The target was a ricin B lectin domain-containing protein from Streptomyces, possibly a single domain of the full protein. Its site consisted mostly of loops, where aromatic side chains lay among a proline and small polar residues, with a further contribution from the strands.

Target sequence: MPRPDYGLGNGLMAPASQAAAGQTYSLYNEAVGQMLDSNSFGGNAITWSPNGSSYQRWTESPVPGATGVQLRDSARGRCLEAPSSTGEPVALAVCNQYTPTQRWKLVVEGDNTLIARASNPGEVIGATGGNGQVRLETKTNSRSQRWVVSPG

Starting minibinder, 92 residues: LSRAKMIKLQMNGAFEYVDRVASLIEAGSASKEELQKKVDEAKEMYRNQKKKLIVEGISKEELKELGYDSEEKQKEFAEKIKELEKKVEKLQ

Backbone model:
Amino acid sequence: MPRPDYGLGNGLMAPASQAAAGQTYSLYNEAVGQMLDSNSFGGNAITWSPNGSSYQRWTESPVPGATGVQLRDSARGRCLEAPSSTGEPVALAVCNQYTPTQRWKLVVEGDNTLIARASNPGEVIGATGGNGQVRLETKTNSRSQRWVVSPG
Amino acid sequence: LSRAKMIKLQMNGAFEYVDRVASLIEAGSASKEELQKKVDEAKEMYRNQKKKLIVEGISKEELKELGYDSEEKQKEFAEKIKELEKKVEKLQ
């Protein structure tokens, strides 16, 4: 911060675009029977057995002036980030409201939800197997791309 | 998936988490600070499970019908956390 001598409105410590928090929820994948997990043991996003941890809770944060939301894990405050290509793992990255690959839409289809890229809703998050990587995938009819949203 | 079944899954997963932390301690592969954060998360998981049982009103009888004694499991979990905390406290 170049100049710390300012009042309550100092921009140094107030990333106002990230101050608003939306609803917090968990995301359960019925195909693998596991939760979307921000990987407390290192690496990219995974599915893992339900355990009630903050690594399995996600807060959506609207991005001012843009379509979609960031999905911030409750444990470390990192954001789900799409890779450059389908078939690649979904990452956890430092949240940045100007990064389009961190914006997602939760698209309700019946009692399930797709987690789609805001800029390309034909690309969604899919589970690959128990305790495995979640990946960006072209949307299909696969249950591995469908998530059950639960509060908290 | 019923609320009682989810609670049972979460309690079982919490034990899995703590067992993995114990393995990390034995392996010597993580710093004291990283391990303390994982123990702190286990303590938060314990608090959240107690809160769900009280606030959401899931009966001990429902859990026992699923083969799960929640009081016994909560005591066992708390003891495992205490053991981990002592081990982490002694690390360099």

The binder met this site with two helices. On helix 1, M6, L9 and Q10 gathered around target P50, and M6 joined the binder's N-terminal L1 against target Y28. Farther along, E16, Y17, R20 and L24 covered the patch formed by target F41 and W48. Helix 2 placed K38 by target S40 and F41, and laid E41 and M45 along the target loop from N51 to Y55. All structures and effects on binding came from a predictive model's assessment of the interface, and none was measured. Each mutant was compared with the baseline, the best design up to that point.

The first mutant, E41R/M45Q, altered helix 2, and predicted affinity fell sharply. Binder E41 had rested against target S53, S54 and Y55, hydrogen bonding to both the backbone and side chain of S54, while binder M45 had lain on target N51 and S53. The mutant could not be placed reliably. Arginine cannot accept hydrogen bonds as a carboxylate does, and glutamine is more polar than methionine, so either mutation could have been responsible.

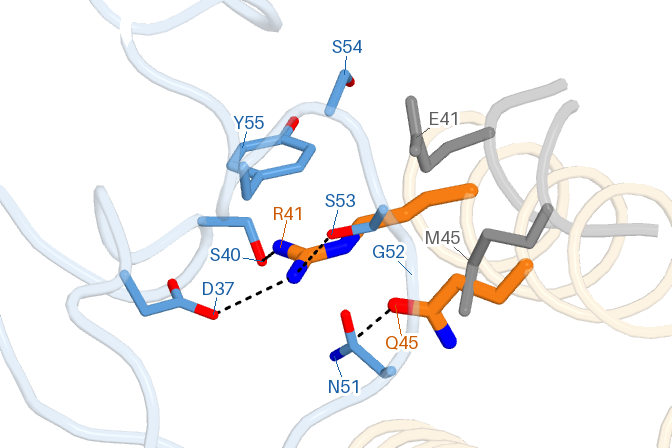
E41R/M45Q beside target N51, S53, S54 and Y55, with old side chains in gray, new ones in orange and target residues in blue. Throughout, dashed lines are the polar contacts of just the one model drawn; the text follows the consensus of the predictions, so the two can differ.

With M45I alone, predicted affinity fell, and the binder's position became uncertain. Isoleucine is hydrophobic too, but it is shorter and branches near the backbone, so it probably could not follow target N51 and S53 as the flexible methionine had.

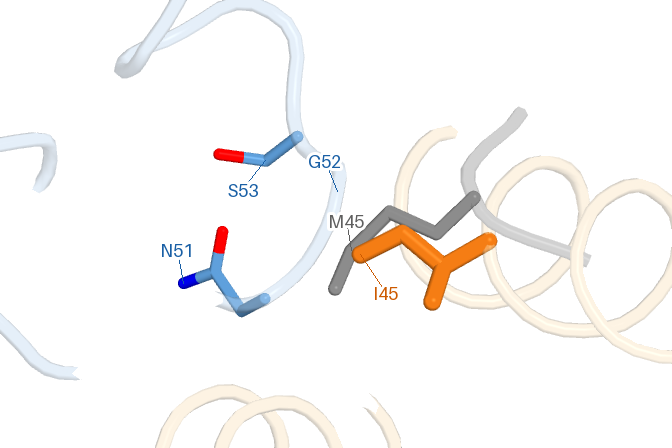
M45I next to target N51, G52 and S53.

G13K/E16D, on helix 1, brought a steep fall in predicted affinity. Binder G13 had grazed target P50 and N51, and binder E16 had leaned on target W48. No dependable complex emerged for the mutant. A lysine may have crowded the loop where glycine left room, although this pair did not separate that effect from the shortening of E16.

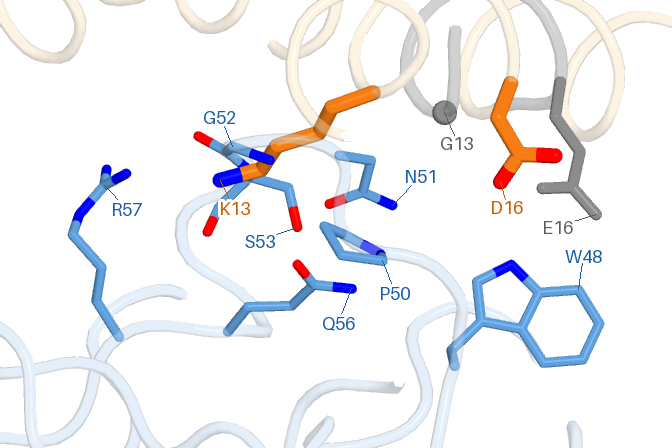
G13K/E16D laid onto the earlier design's pose, near target W48, P50 and N51.

L1Q/K38L left predicted affinity about the same, and the baseline was retained. The new Q1 let go of target Y28. On helix 2, L38 still touched target F41 but could not make the lysine's hydrogen bond to the target S40 backbone, and binder Q10 lost contact with target G52. These contacts appeared dispensable, unless the two mutations offset each other.

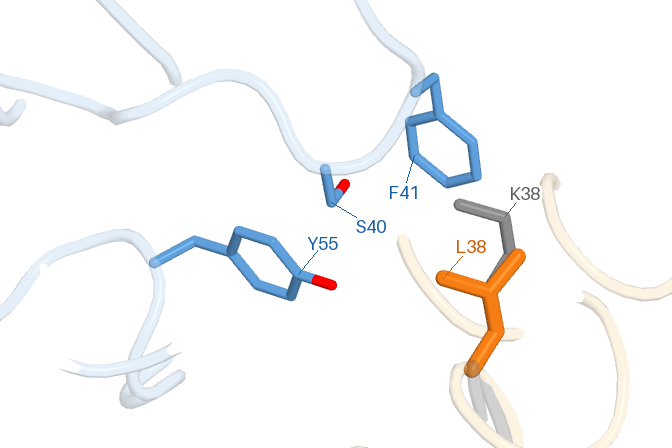
K38L with target S40, F41 and Y55.

When E41K was tried, predicted affinity dropped heavily. A positive hydrogen bond donor replaced the acceptor that had held target S54, and the binder found no convincing placement. This single mutation suggested that the glutamate anchored helix 2 to the loop.

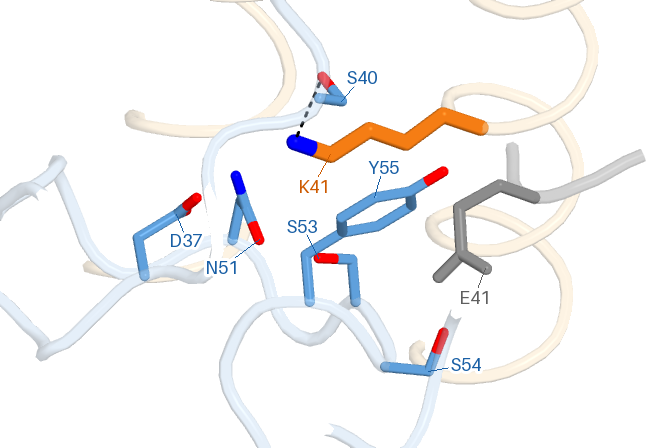
E41K facing target S53, S54 and Y55.

For E16R/Q49V, predicted affinity fell far below the baseline. Binder E16 had touched target W48, whereas Q49 on helix 2 had no lasting target contact. A bulky positive group might have disturbed the interface, or valine, a poor helix former, might have unsettled the binder. The modelled complex was too uncertain to tell.

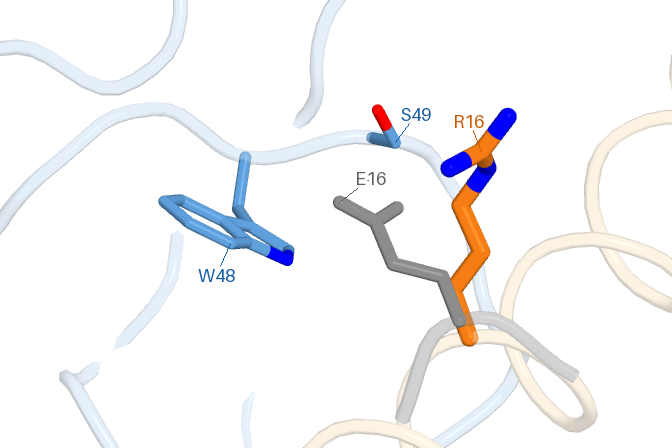
E16R laid onto the earlier design's pose, beside target W48 and S49.

A30V/K38Q raised predicted affinity greatly and became the baseline. Position 30, in a binder loop, made no steady contact with the target as either residue. Q38 only brushed target S40 and F41, where lysine had made a backbone hydrogen bond and firmer packing. These contacts did not explain the gain, and neither mutation could be credited alone.

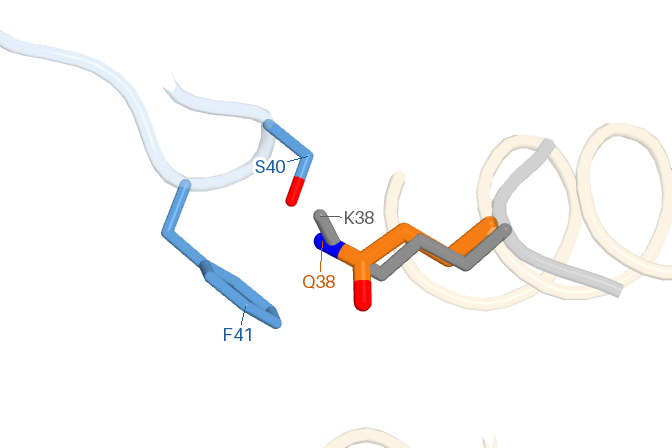
K38Q alongside target S40 and F41.

On this background, E41H caused a large fall in predicted affinity. The glutamate had kept its hydrogen bonds to target S54, but with histidine the binder had no reliable position. The shorter, rigid ring probably could not reproduce the carboxylate's reach and geometry.

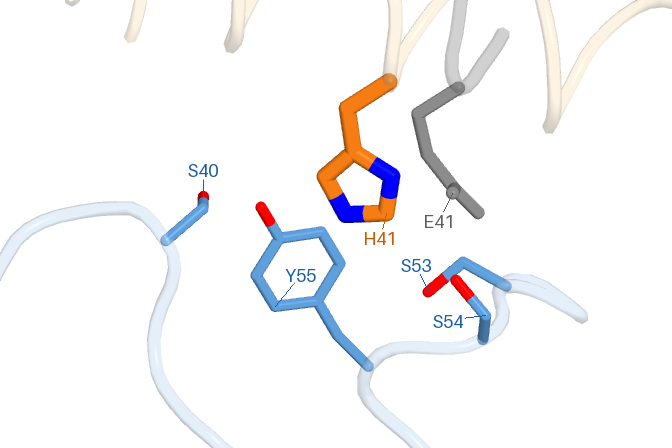
E41H near target S53, S54 and Y55.

Next came M45L, and predicted affinity fell steeply. Leucine sat on target G52 and S53, whereas methionine had covered N51 and S53. Binder Q10 also lost target G52, although binder E16 gained a hydrogen bond to target S49. Together with M45I, this implied that the slender, unbranched shape of methionine mattered beyond its hydrophobicity.

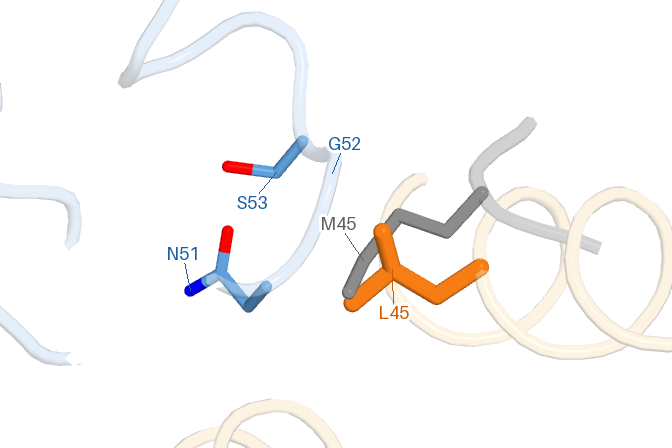
M45L with target N51, G52 and S53.

Predicted affinity held roughly steady with E34N/Q38E, a helix 2 pair that was not carried forward. Asparagine removed the salt bridge between binder E34 and target R76, while E38 traded light contact with target S40 and F41 for light contact with target Y55. The salt bridge seemed to contribute little, though the new glutamate may have compensated for it.

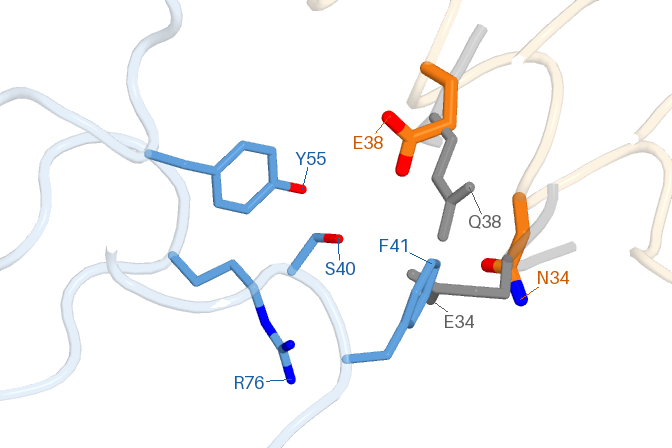
E34N/Q38E among target S40, F41, Y55 and R76.

Q38L/E41N lowered predicted affinity substantially. Binder L38 settled against target S40 and F41, and binder E16 and Y17 gained contacts. However, N41 hydrogen bonded to target S53 in place of S54, while binder L1 and Q10 lost target Y28 and G52, respectively. Since L38 had been tolerated in an earlier pair, the likelier cause was the loss of the glutamate's hold on target S54.

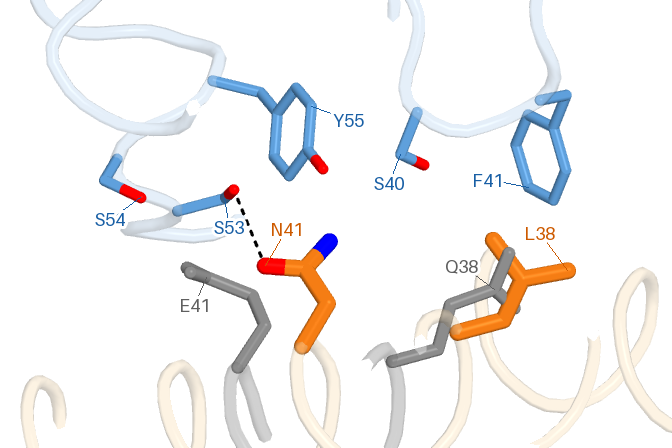
Q38L/E41N beside target S40, F41, S53, S54 and Y55.

With A14N/I54G, predicted affinity declined sharply. A14 on helix 1 had just reached target N51, and I54 on helix 2 had no stable target contact. The mutant gave no trustworthy arrangement. Asparagine may have been too large beside the loop, or glycine may have loosened the binder's own fold.

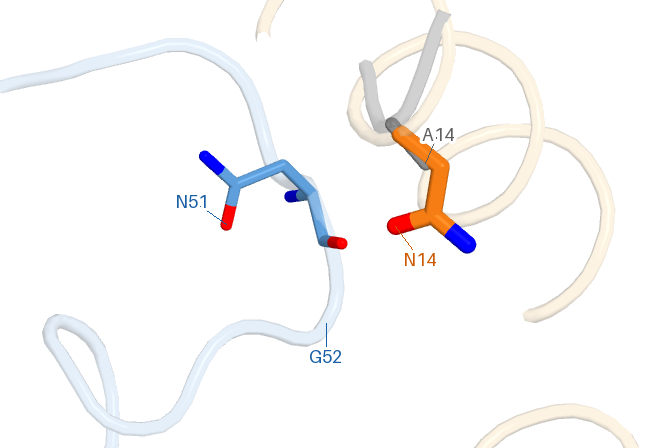
A14N laid onto the earlier design's pose, by target N51 and G52.

The mutant L1A/Y17M showed a large drop in predicted affinity. In the baseline, binder L1 lay on target Y28, and Y17 on helix 1 skimmed target N51. With both side chains reduced, the binder could not be positioned with confidence. The earlier tolerance of L1Q pointed tentatively to the loss of the tyrosine, though its slight contact hardly explained the result.

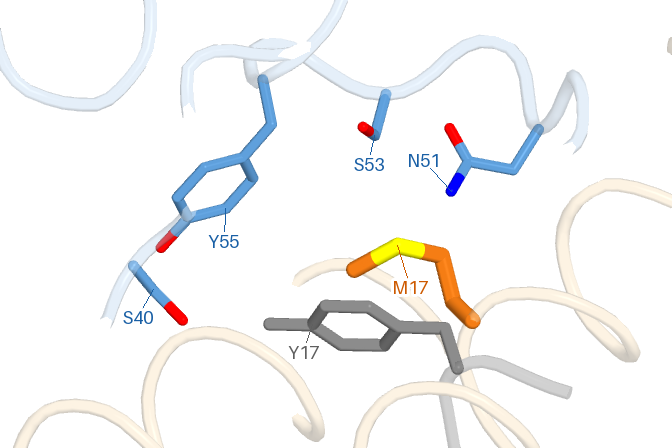
Y17M near target S40, N51, S53 and Y55.

E34H/M45Q sent predicted affinity far down. It replaced both the binder's salt bridge partner for target R76 and the methionine on target N51 and S53, leaving no credible complex. Because E34 had been replaced before with little net effect, whereas every mutant at position 45 had suffered, M45Q was the stronger suspect.

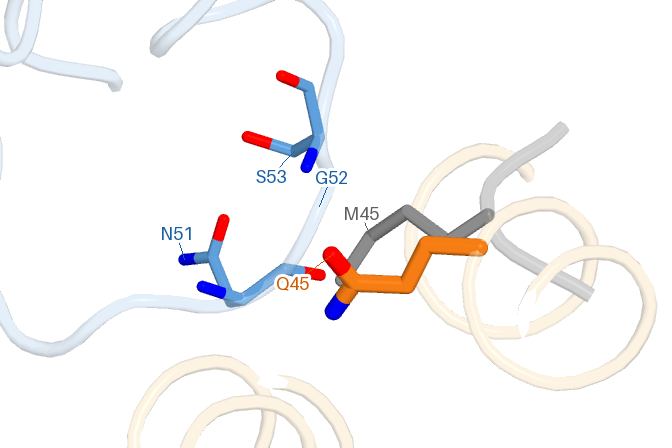
M45Q next to target N51, G52 and S53.

After E16D/R20E on helix 1, predicted affinity fell greatly. Binder E16 had only grazed target S49, but binder R20 had rested on target F41, and the mutant's placement was unresolved. Arginine's flat, positive end suits an aromatic face much better than a carboxylate does, which offered a plausible reason.

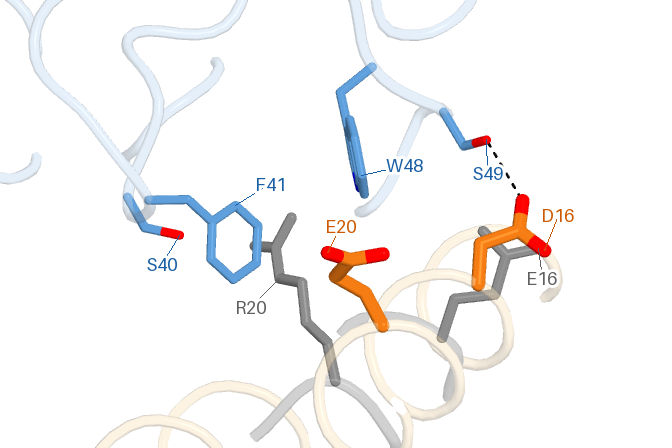
E16D/R20E with target S40, F41, W48 and S49.

With E16D by itself, predicted affinity rose, and the mutation joined the baseline. The shorter aspartate made no persistent target contact. On helix 2, however, N48 now lay against target R57, and K52 hydrogen bonded to the backbone of target G152, so the benefit may have come from a subtle reseating of the binder. The result also implicated R20E in the preceding fall and, less directly, G13K in the earlier one.

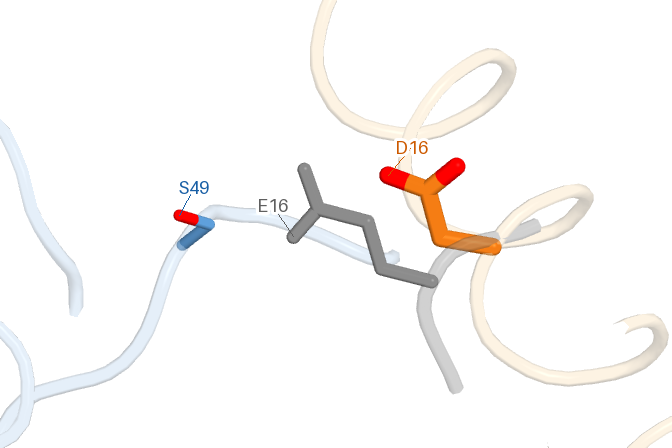
E16D beside target S49.

Q10E/R20K produced a steep decline in predicted affinity. Both helix 1 positions kept their partners, with E10 on target P50, N51 and G52 and K20 on target F41. Yet the newly acquired contacts of binder N48 and K52 disappeared, which may have accounted for part of the loss.

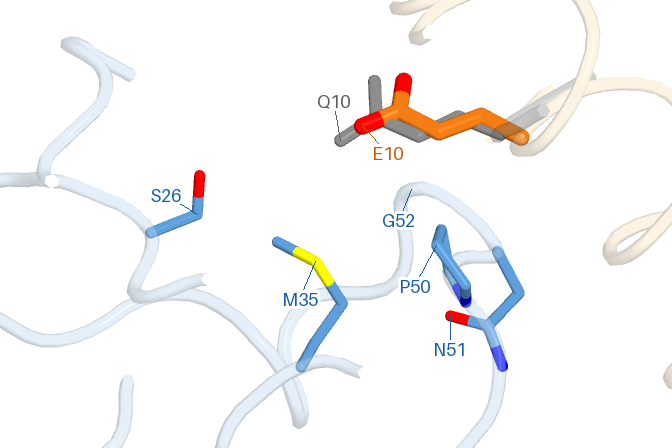
Q10E near target P50, N51 and G52.

Tested alone, R20K made predicted affinity fall sharply. The binder shifted, with K20 touching target F41 and W48, binder Y17 and L24 meeting target F41, and binder D16 hydrogen bonding to target S49. Once more, the contacts with target R57 and G152 were lost. Positive charge was evidently insufficient, and arginine's broad guanidinium group may have helped set the binder's orientation. R20K could thus explain the previous result, leaving the effect of Q10E unknown.

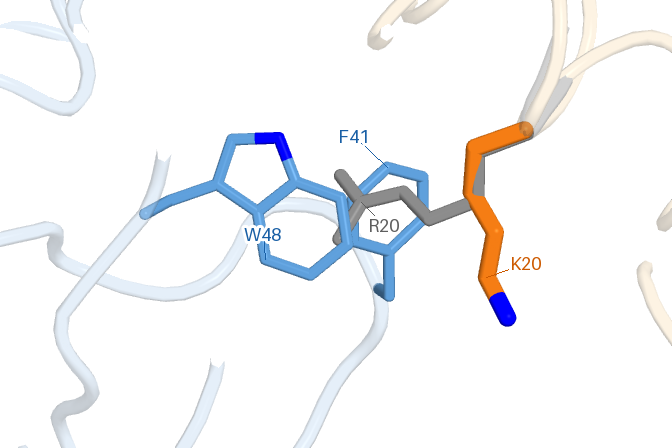
R20K with target F41 and W48, the old binder laid onto the new pose.

The best design was therefore E16D/A30V/K38Q, which had a confidently modelled interface and a far higher predicted affinity than the start.

Final sequence: LSRAKMIKLQMNGAFDYVDRVASLIEAGSVSKEELQKQVDEAKEMYRNQKKKLIVEGISKEELKELGYDSEEKQKEFAEKIKELEKKVEKLQ

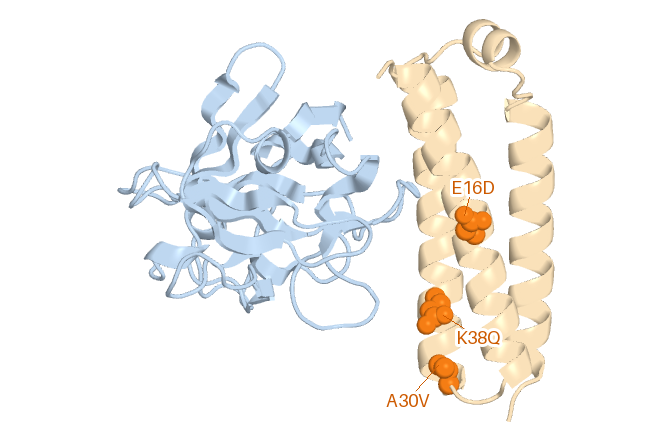
The final complex, with the target in pale blue, the binder in pale orange and the side chains of E16D/A30V/K38Q as orange spheres.

For this target, the predictions most clearly favored three binder side chains: glutamate at 41 to accept hydrogen bonds from target S54, unbranched methionine at 45 to lie along target N51 and S53, and arginine at 20 to rest on target F41. Around them, the binder's hydrophobic L1, M6 and L9 covered target Y28, M35 and P50, and binder Q10 followed the target loop from P50 to G52, although none of these was tested singly. Helix 2 extended the interface through an E44 salt bridge and N48 packing with target R57, and a K52 hydrogen bond to the target G152 backbone.

At the margins, the predictions favored a short aspartate at binder position 16, and valine at 30 together with glutamine at 38. They disfavored positive or shorter replacements at 41, branched side chains at 45, even the conservative lysine at 20, and probably added bulk at 13. Extra contacts around target F41 did not raise predicted affinity when they came with the loss of those at target S54, or at R57 and G152.